# Mutating a nanobody against a DUF2188 domain

The nanobody covers a patch of a DUF2188 domain-containing protein made of one face of a helix, the neighbouring strands and an acidic loop.

Target: MKKKLDDVWTVVYKDHDEEPMAFSYYSKTDAEIAKQTIEKSNGTQLVNEKEEVVGHIHLDWVYLIQGRLIKTD

Starting nanobody: QVQLVESGGGLVQAGGSLRLSCAASGNSYYRYIMGWYRQTPGSQRELVATIEFRLGKEAGNTNYVDSVKGRFTISGDNAKNTVYLQMSSLKPEDTAVYYCNLKIYLPGTTLAFAYWGQGTQVTVSS

Modelled complex:
């Protein structure tokens, strides 16, 4: 097997009025699912655990990038 | 654009049973809740039952409104994004339009966005 232990897959996105957000996964499949989930949220209302509307998603962009976790000695 | 396909409603005598099903179209979701709400004319939509799913895991927590505990059972197949509501010992008070609901969590948050089915009528006669 030739898997690199330090490879990560990062989803980066910008909700219009918010600072950009990023999430990193060891699995590309998990990152792809997260990217698709974020994309589907565009134009929707967000609810909290009490089902109260607390926000609205307006995405400027969403990207999936391959990265590497760097270990330092 | 998630679509929810509901089935299983209808007319049944009090004491009888029905099984509702709801399938969500599309991709796998990392963490989501599916469930059923119901509504009668002139009332607010009421939670009936929910079940939580996580990708690659068995179905997690369930939640029921008190009036259906012991009579209704929610279950699901997280590989198929499908939930079932087994309704037993039905009462005339259970008569309502039953709506399937899907809440999908944004990664790393407790916030969700939701989709609703068009509803299916359940009528329980005396």
């Amino acid at each position: 097997m030739k898997k690199k232990l330090d490879d990560v897959w990062t989803v980066v996105y910008k909700d219009h009025d918010e600072e950009p957000m990023a999430f990193s996964y060891y699995s590309k499949t998990d990152a792809e699912i997260a990217k698709q989930t974020i994309e589907k949220s565009n134009g929707t209302q967000l609810v909290n655990e009490k089902e109260e509307v607390v926000g609205h998603i307006h995405l400027d962009w969403v990207y999936l990038i391959q990265g590497r976790l760097i270990k330092t000695d | 654009q998630v679509q929810l396909v509901e089935s299983g409603g209808g007319l049944v005598q009090a004491g009888g049973s029905l099984r509702l099903s709801c399938a969500a179209s599309g991709n796998s979701y990392y963490r989501y809740i599916m469930g059923w709400y119901r509504q009668t004319p002139g009332s607010q939509r009421e939670l009936v039952a929910t079940i939580e799913f996580r990708l690659g895991k068995e179905a997690g927590n369930t939640n029921y409104v008190d009036s259906v505990k012991g009579r209704f059972t929610i279950s699901g197949d997280n590989a198929k994004n499908t939930v079932y509501l087994q309704m037993s010992s039905l009462k005339p008070e259970d008569t309502a339009v039953y709506y399937c609901n899907l809440k999908i969590y944004l990664p790393g948050t407790t916030l969700a966005f939701a989709y609703w089915g068009q509803g299916t009528q359940v009528t329980v006669s005396s």

Every structure here is predicted, and every binding outcome is inferred from those predictions without measurement. Numbering is sequential along each chain, with no antibody scheme applied.

In the starting model, the binder's CDR1 meets the target helix at Q36 and K40. From CDR3, P107 sits against target F23, A34 and I38, F113 lies on T37, K40, S41 and T44, and A112 pairs its backbone with V47. Binder K103 and framework Y37 engage target E51. Mutations always refer to the binder and are applied to the parent sequence, the best design so far.

## Design 1

As a result of L55Y + K103L + L111F + Y115G, much predicted affinity is lost. No reliable pose emerges. Leucine at CDR3 position 103 cannot form lysine's salt bridge with target E51, a plausible cost among these changes.

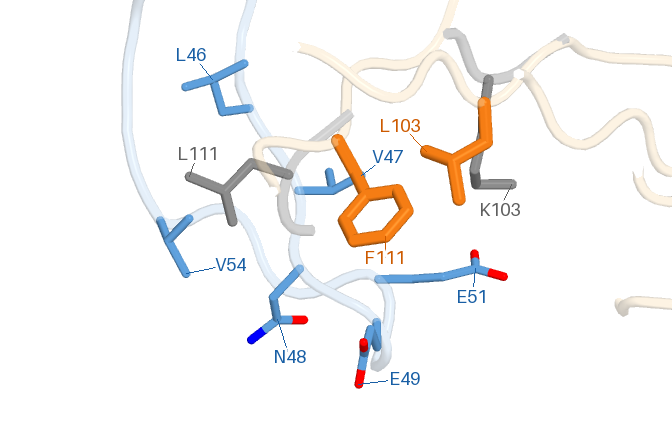
L111F and K103L near target N48, E51 and V54, overlaid on the parent's pose, with old side chains gray, new ones orange and target residues blue. These views use one predicted model apiece and draw its polar contacts as dashes; only those that persist from model to model count as bonds in the text.

## Design 2

Carrying K103R + Y105Q + P107H, the binder is predicted to bind far worse than the parent sequence. R103 keeps the salt bridge, but the pose shifts. Polar H107 leaves target F23 and I38 and hydrogen-bonds to D30 and the Y25 backbone, while binder L106 abandons target L46 for proline's former site. The new bonds apparently do not repay this rearrangement.

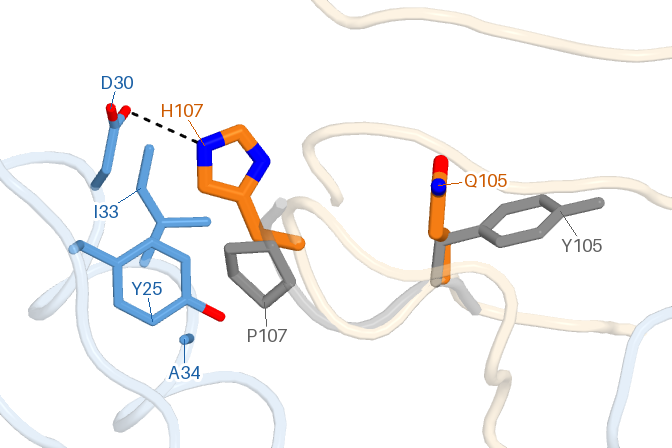
P107H and Y105Q with target Y25, D30, I33 and A34, the old binder overlaid on the new pose.

## Design 3

For P107Y + A112F + F113I, the computed effect is strongly unfavorable. The model finds no dependable placement. Aromatic rings replace compact residues beside target F23 and V47, while the ring covering the helix disappears, so both crowding and lost packing are possible.

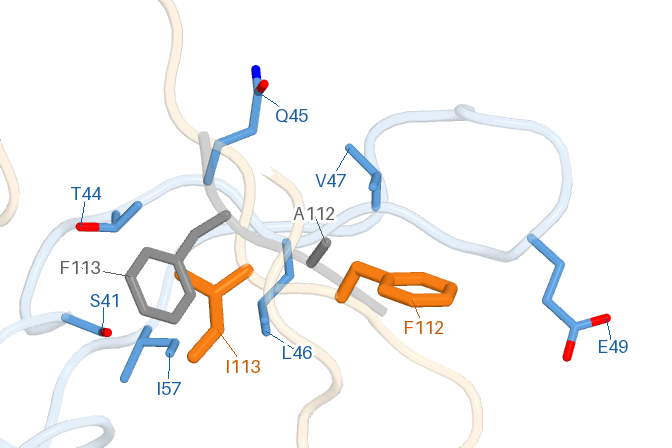
F113I and A112F near target S41, T44, L46 and V47.

## Design 4

With S28T + I104M + L111F + Y115I, predicted affinity falls. F111 adds target L46 to leucine's contacts, and M104 reaches target K40. However, binder Y29 loses its packing on K40, and binder Y37 and K103 lose theirs on E51, which may outweigh the gains.

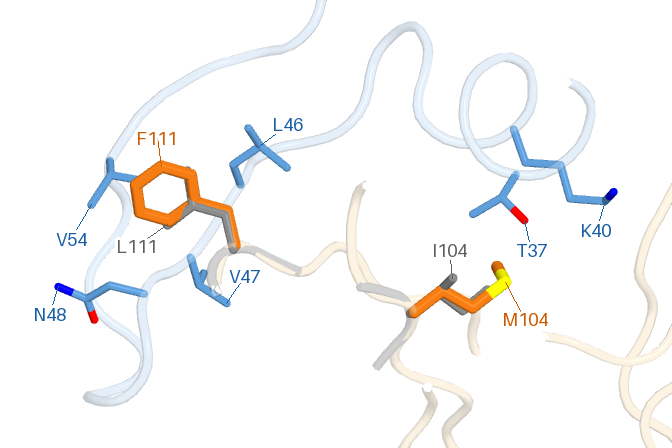
L111F and I104M with target K40, L46, N48 and V54.

## Design 5

The binder carrying Y29F + L106M is expected to bind far worse than its parent. F29 only grazes target K40. M106 moves from target L46 to F23, A34, T37 and I38, while binder P107 loses F23 and I38. The displaced CDR3 may matter more than either side chain's chemistry.

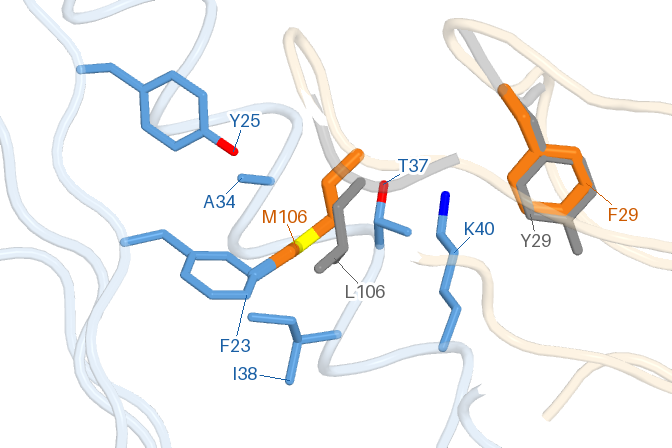
L106M and Y29F with target F23, A34, I38 and K40, the old binder overlaid on the new pose.

## Design 6

The modelled effect of S28T + L111V + A112S is highly unfavorable. S112 preserves the backbone bond to target V47, but the shorter V111 gives up packing on N48 and V54. Binder L106 also leaves target L46, suggesting a looser hold on the strand.

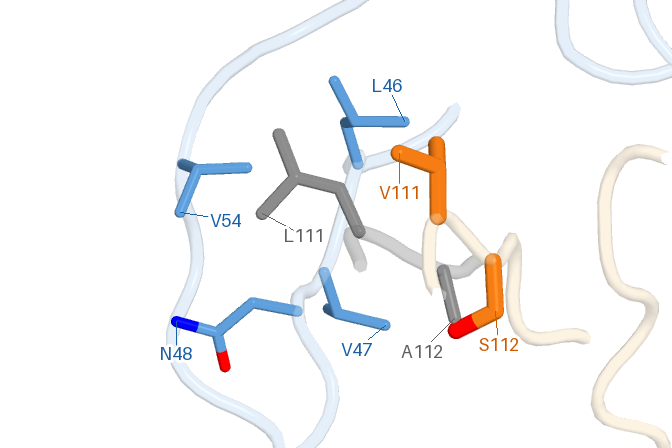
L111V and A112S with target L46, V47, N48 and V54.

## Design 7

L106N + L111P + A112G brings a large loss of predicted affinity. No convincing pose is found. Asparagine is a poor match for target L46, and proline followed by glycine could distort the segment that pairs with V47.

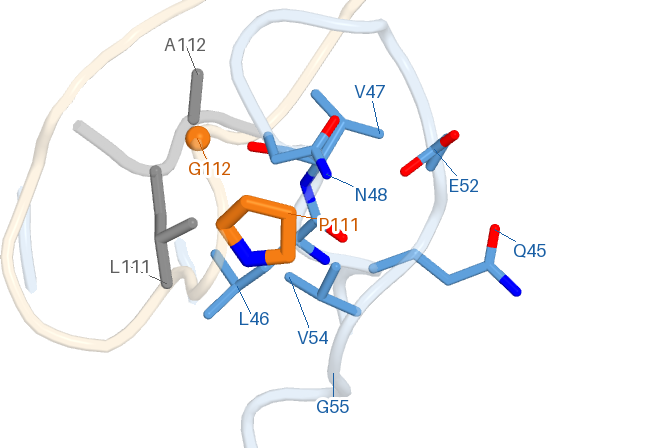
L111P and A112G beside target L46, V47 and N48, overlaid on the parent's pose.

## Design 8

Carrying K103Q + Y105G + L106R + A112L, the binder is predicted to bind much worse. Its placement is uncertain. The mutations remove the charge facing target E51 and introduce one where leucine met hydrophobic L46, and either could be costly.

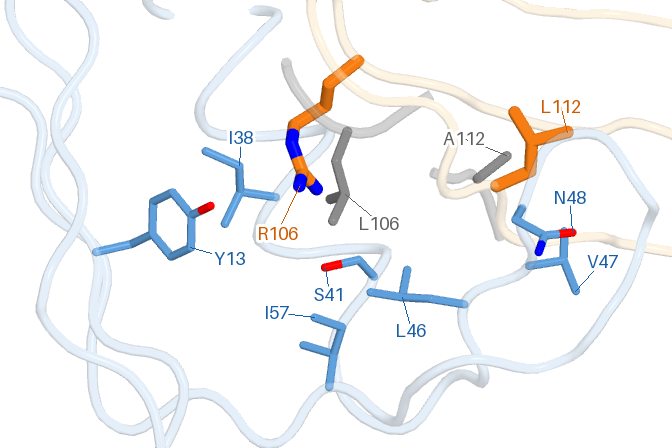
L106R and A112L near target I38, L46 and V47, overlaid on the parent's pose.

## Design 9

For Y105F + F113P, the predicted effect is strongly unfavorable. No trustworthy pose results. Y105 only brushed target T37, whereas F113 covered T37, K40, S41 and T44, making proline the likelier cause. Designs 1 to 9 all leave the starting sequence as the parent.

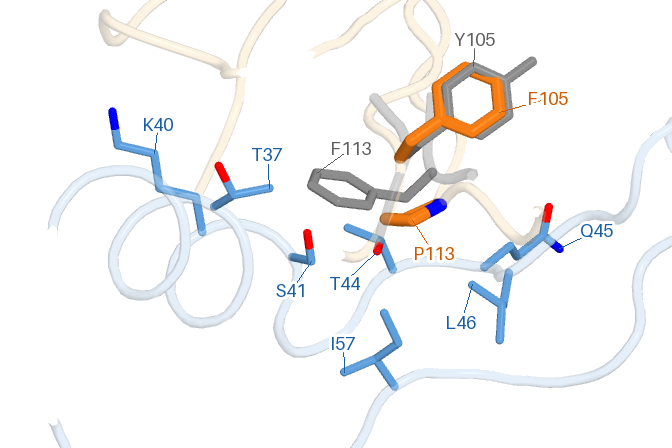
F113P and Y105F near target T37, K40, S41 and T44.

## Design 10

As a result of Y29F + I33T + A114Q, predicted affinity is gained. F29 packs on target K40 as tyrosine did, so the hydroxyl seems dispensable. Binder T33 makes no lasting contact, and Q114 only skims target V47. These contacts do not explain the gain. This design becomes the parent sequence.

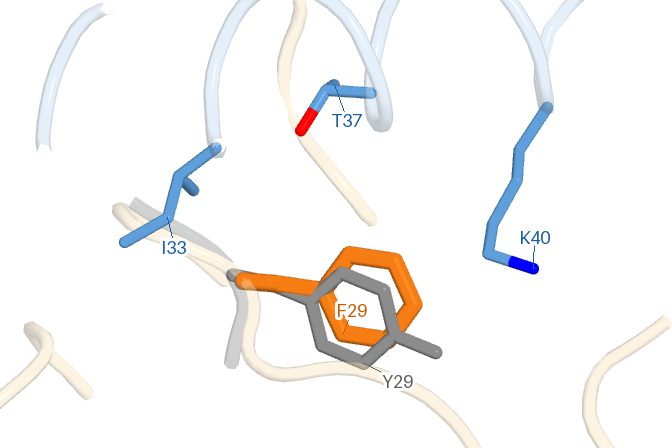
Y29F with target I33, T37 and K40.

## Design 11

With K103N + Y105F, the binder is expected to bind worse than the new parent. Short, neutral N103 loses the salt bridge to target E51, while F105 brushes T37 as before. The missing charge pair is the likelier explanation.

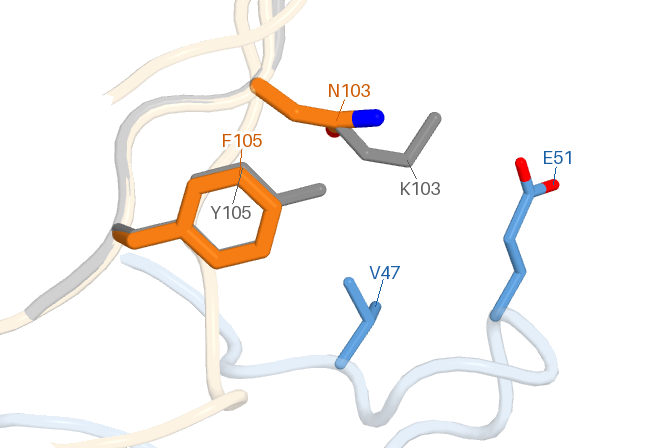
K103N and Y105F with target V47 and E51.

## Design 12

The computed effect of Y30T + I104L + L106Q is very unfavorable. The binder has no reliable pose. Positions 30 and 104 made only marginal contacts, but L106 lay against target L46 and I57, a nonpolar surface probably ill suited to glutamine.

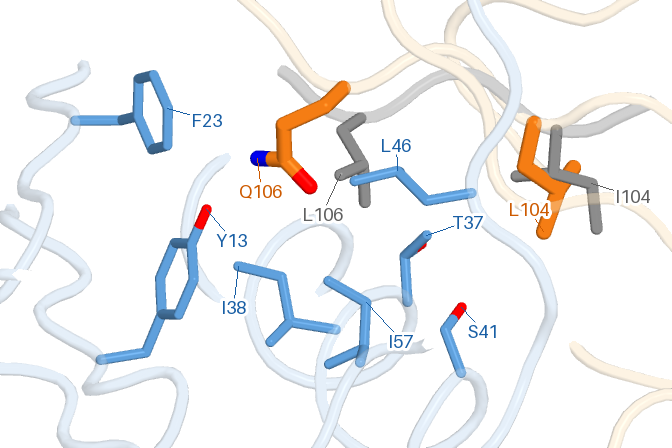
L106Q and I104L near target T37, L46 and I57.

## Design 13

N27Q + S28L lowers predicted affinity. Neither new CDR1 residue holds a contact, so asparagine's hydrogen bond to target Q36 and packing on K40 are lost. Binder L106 also moves from target L46 and I57 toward F23, suggesting that the disturbance extends to CDR3.

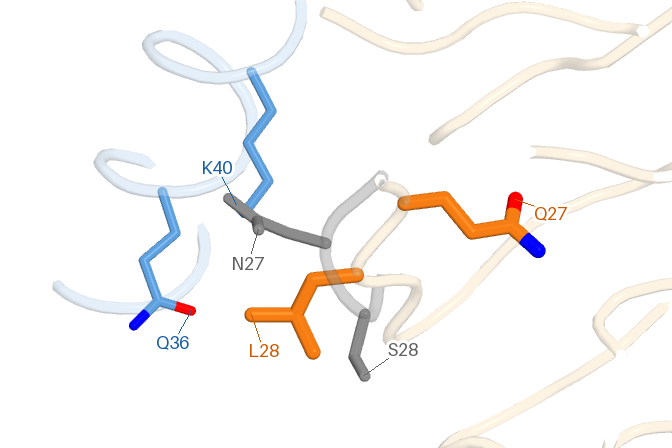
N27Q and S28L with target Q36 and K40, the old binder overlaid on the new pose.

## Design 14

Carrying L106M + T110E, the binder is predicted to bind better than its parent. Flexible M106 keeps target L46 and trades I57 for S41, unlike in design 5, where it left the strand in a different sequence. The gain comes although E110 sits near the like charge of target E49 and binder N27 loses its bond to Q36. Methionine is the more plausible contributor, and both mutations carry forward.

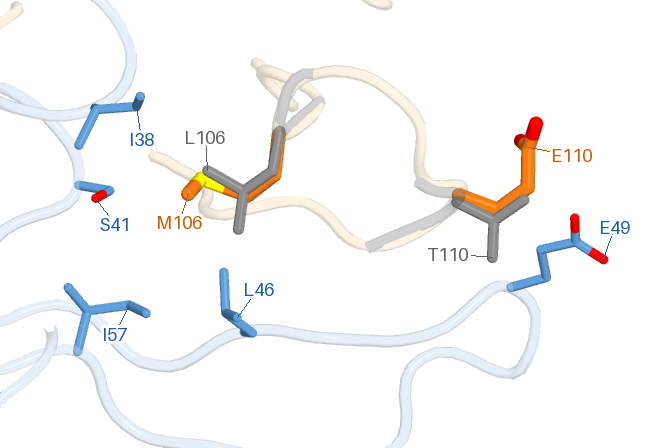
L106M and T110E with target S41, L46, E49 and I57.

## Design 15

For Y30H + F53Y + T109S + L111Y, the modelled effect is favorable. Where tyrosine made only glancing contact, H30 packs on target Y25, D30, I33 and A34 and hydrogen-bonds to D30's side chain and backbone. Y111 adds target L46 to N48 and V54, while Y53 and S109 make no steady contact.

Binder N27 regains its bond to target Q36, and binder E110 moves away from target E49. Histidine's polar ring appears well matched to this partly acidic site, although its contribution is not isolated. This design becomes the parent sequence.

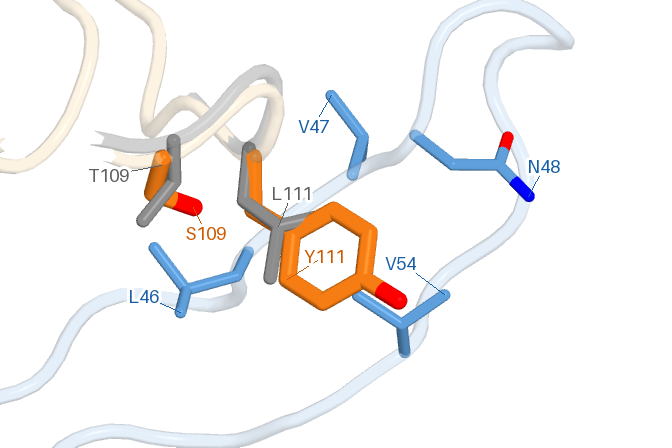
L111Y and T109S with target L46, V47, N48 and V54.

## Design 16

As a result of H30I + M106L + E110D + Y111L, predicted affinity is lost. I30 cannot hydrogen-bond to target D30 and also loses Y25 and A34. L106 exchanges target I38 and S41 for I57, while L111 keeps tyrosine's partners and D110 makes only slight contact. Positions 30 and 106 are therefore the likelier causes.

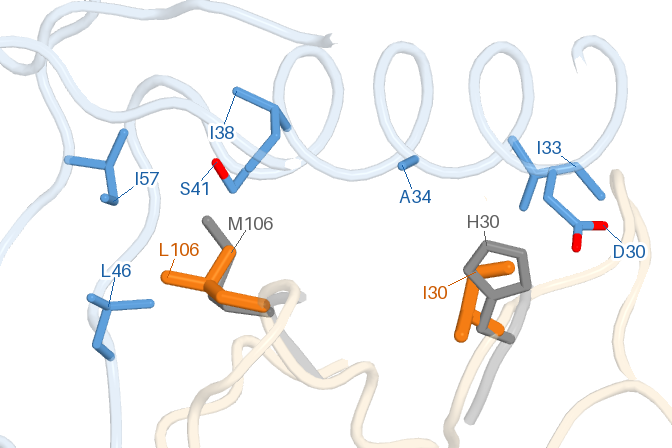
H30I and M106L with target D30, I33, I38, S41 and L46.

## Design 17

Carrying F113Y + Q114L, the binder is expected to bind worse than its parent. Y113 hydrogen-bonds to the target T37 backbone but loses packing on T37 and L46, while L114 settles on V47. Binder H30 also loses its bond to the target D30 backbone. The added hydroxyl may fit this site poorly.

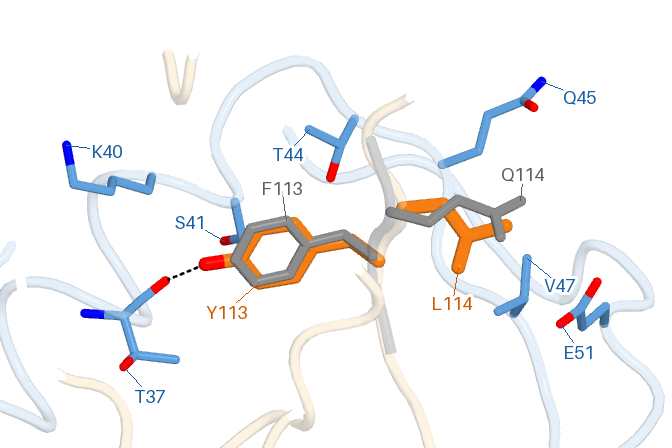
F113Y and Q114L with target T37, K40, S41, T44 and V47.

## Best design

Design 15 is the best overall, with a confidently modelled interface and far better predicted binding than the start. It carries Y29F + Y30H + I33T + F53Y + L106M + T109S + T110E + L111Y + A114Q.

Final nanobody: QVQLVESGGGLVQAGGSLRLSCAASGNSFHRYTMGWYRQTPGSQRELVATIEYRLGKEAGNTNYVDSVKGRFTISGDNAKNTVYLQMSSLKPEDTAVYYCNLKIYMPGSEYAFQYWGQGTQVTVSS

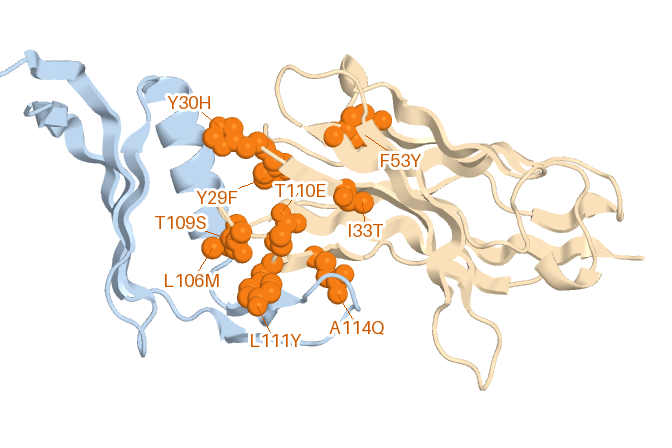
The final complex, with the target pale blue, the binder pale orange and side chains that differ from the start as orange spheres.

## What this target wants

In CDR3, the predictions favor phenylalanine at 113 across the target's helix and L46, proline at 107 against F23 and I38, and methionine or leucine at 106 on L46. They favor a large side chain at 111 over target N48 and V54, alanine at 112 pairing its backbone with V47, and lysine at 103 opposite E51, which binder Y37 also hydrogen-bonds.

In CDR1, they favor asparagine at 27 for target Q36, an aromatic ring at 29 on K40, and histidine at 30, which both packs and hydrogen-bonds around target D30.

The predictions disfavor neutralizing position 103, making 106 polar, shrinking 111, or replacing P107, A112 or F113. Extra hydrogen bonds seem a poor trade when existing packing is displaced. Because every design combines mutations, these preferences remain inferences.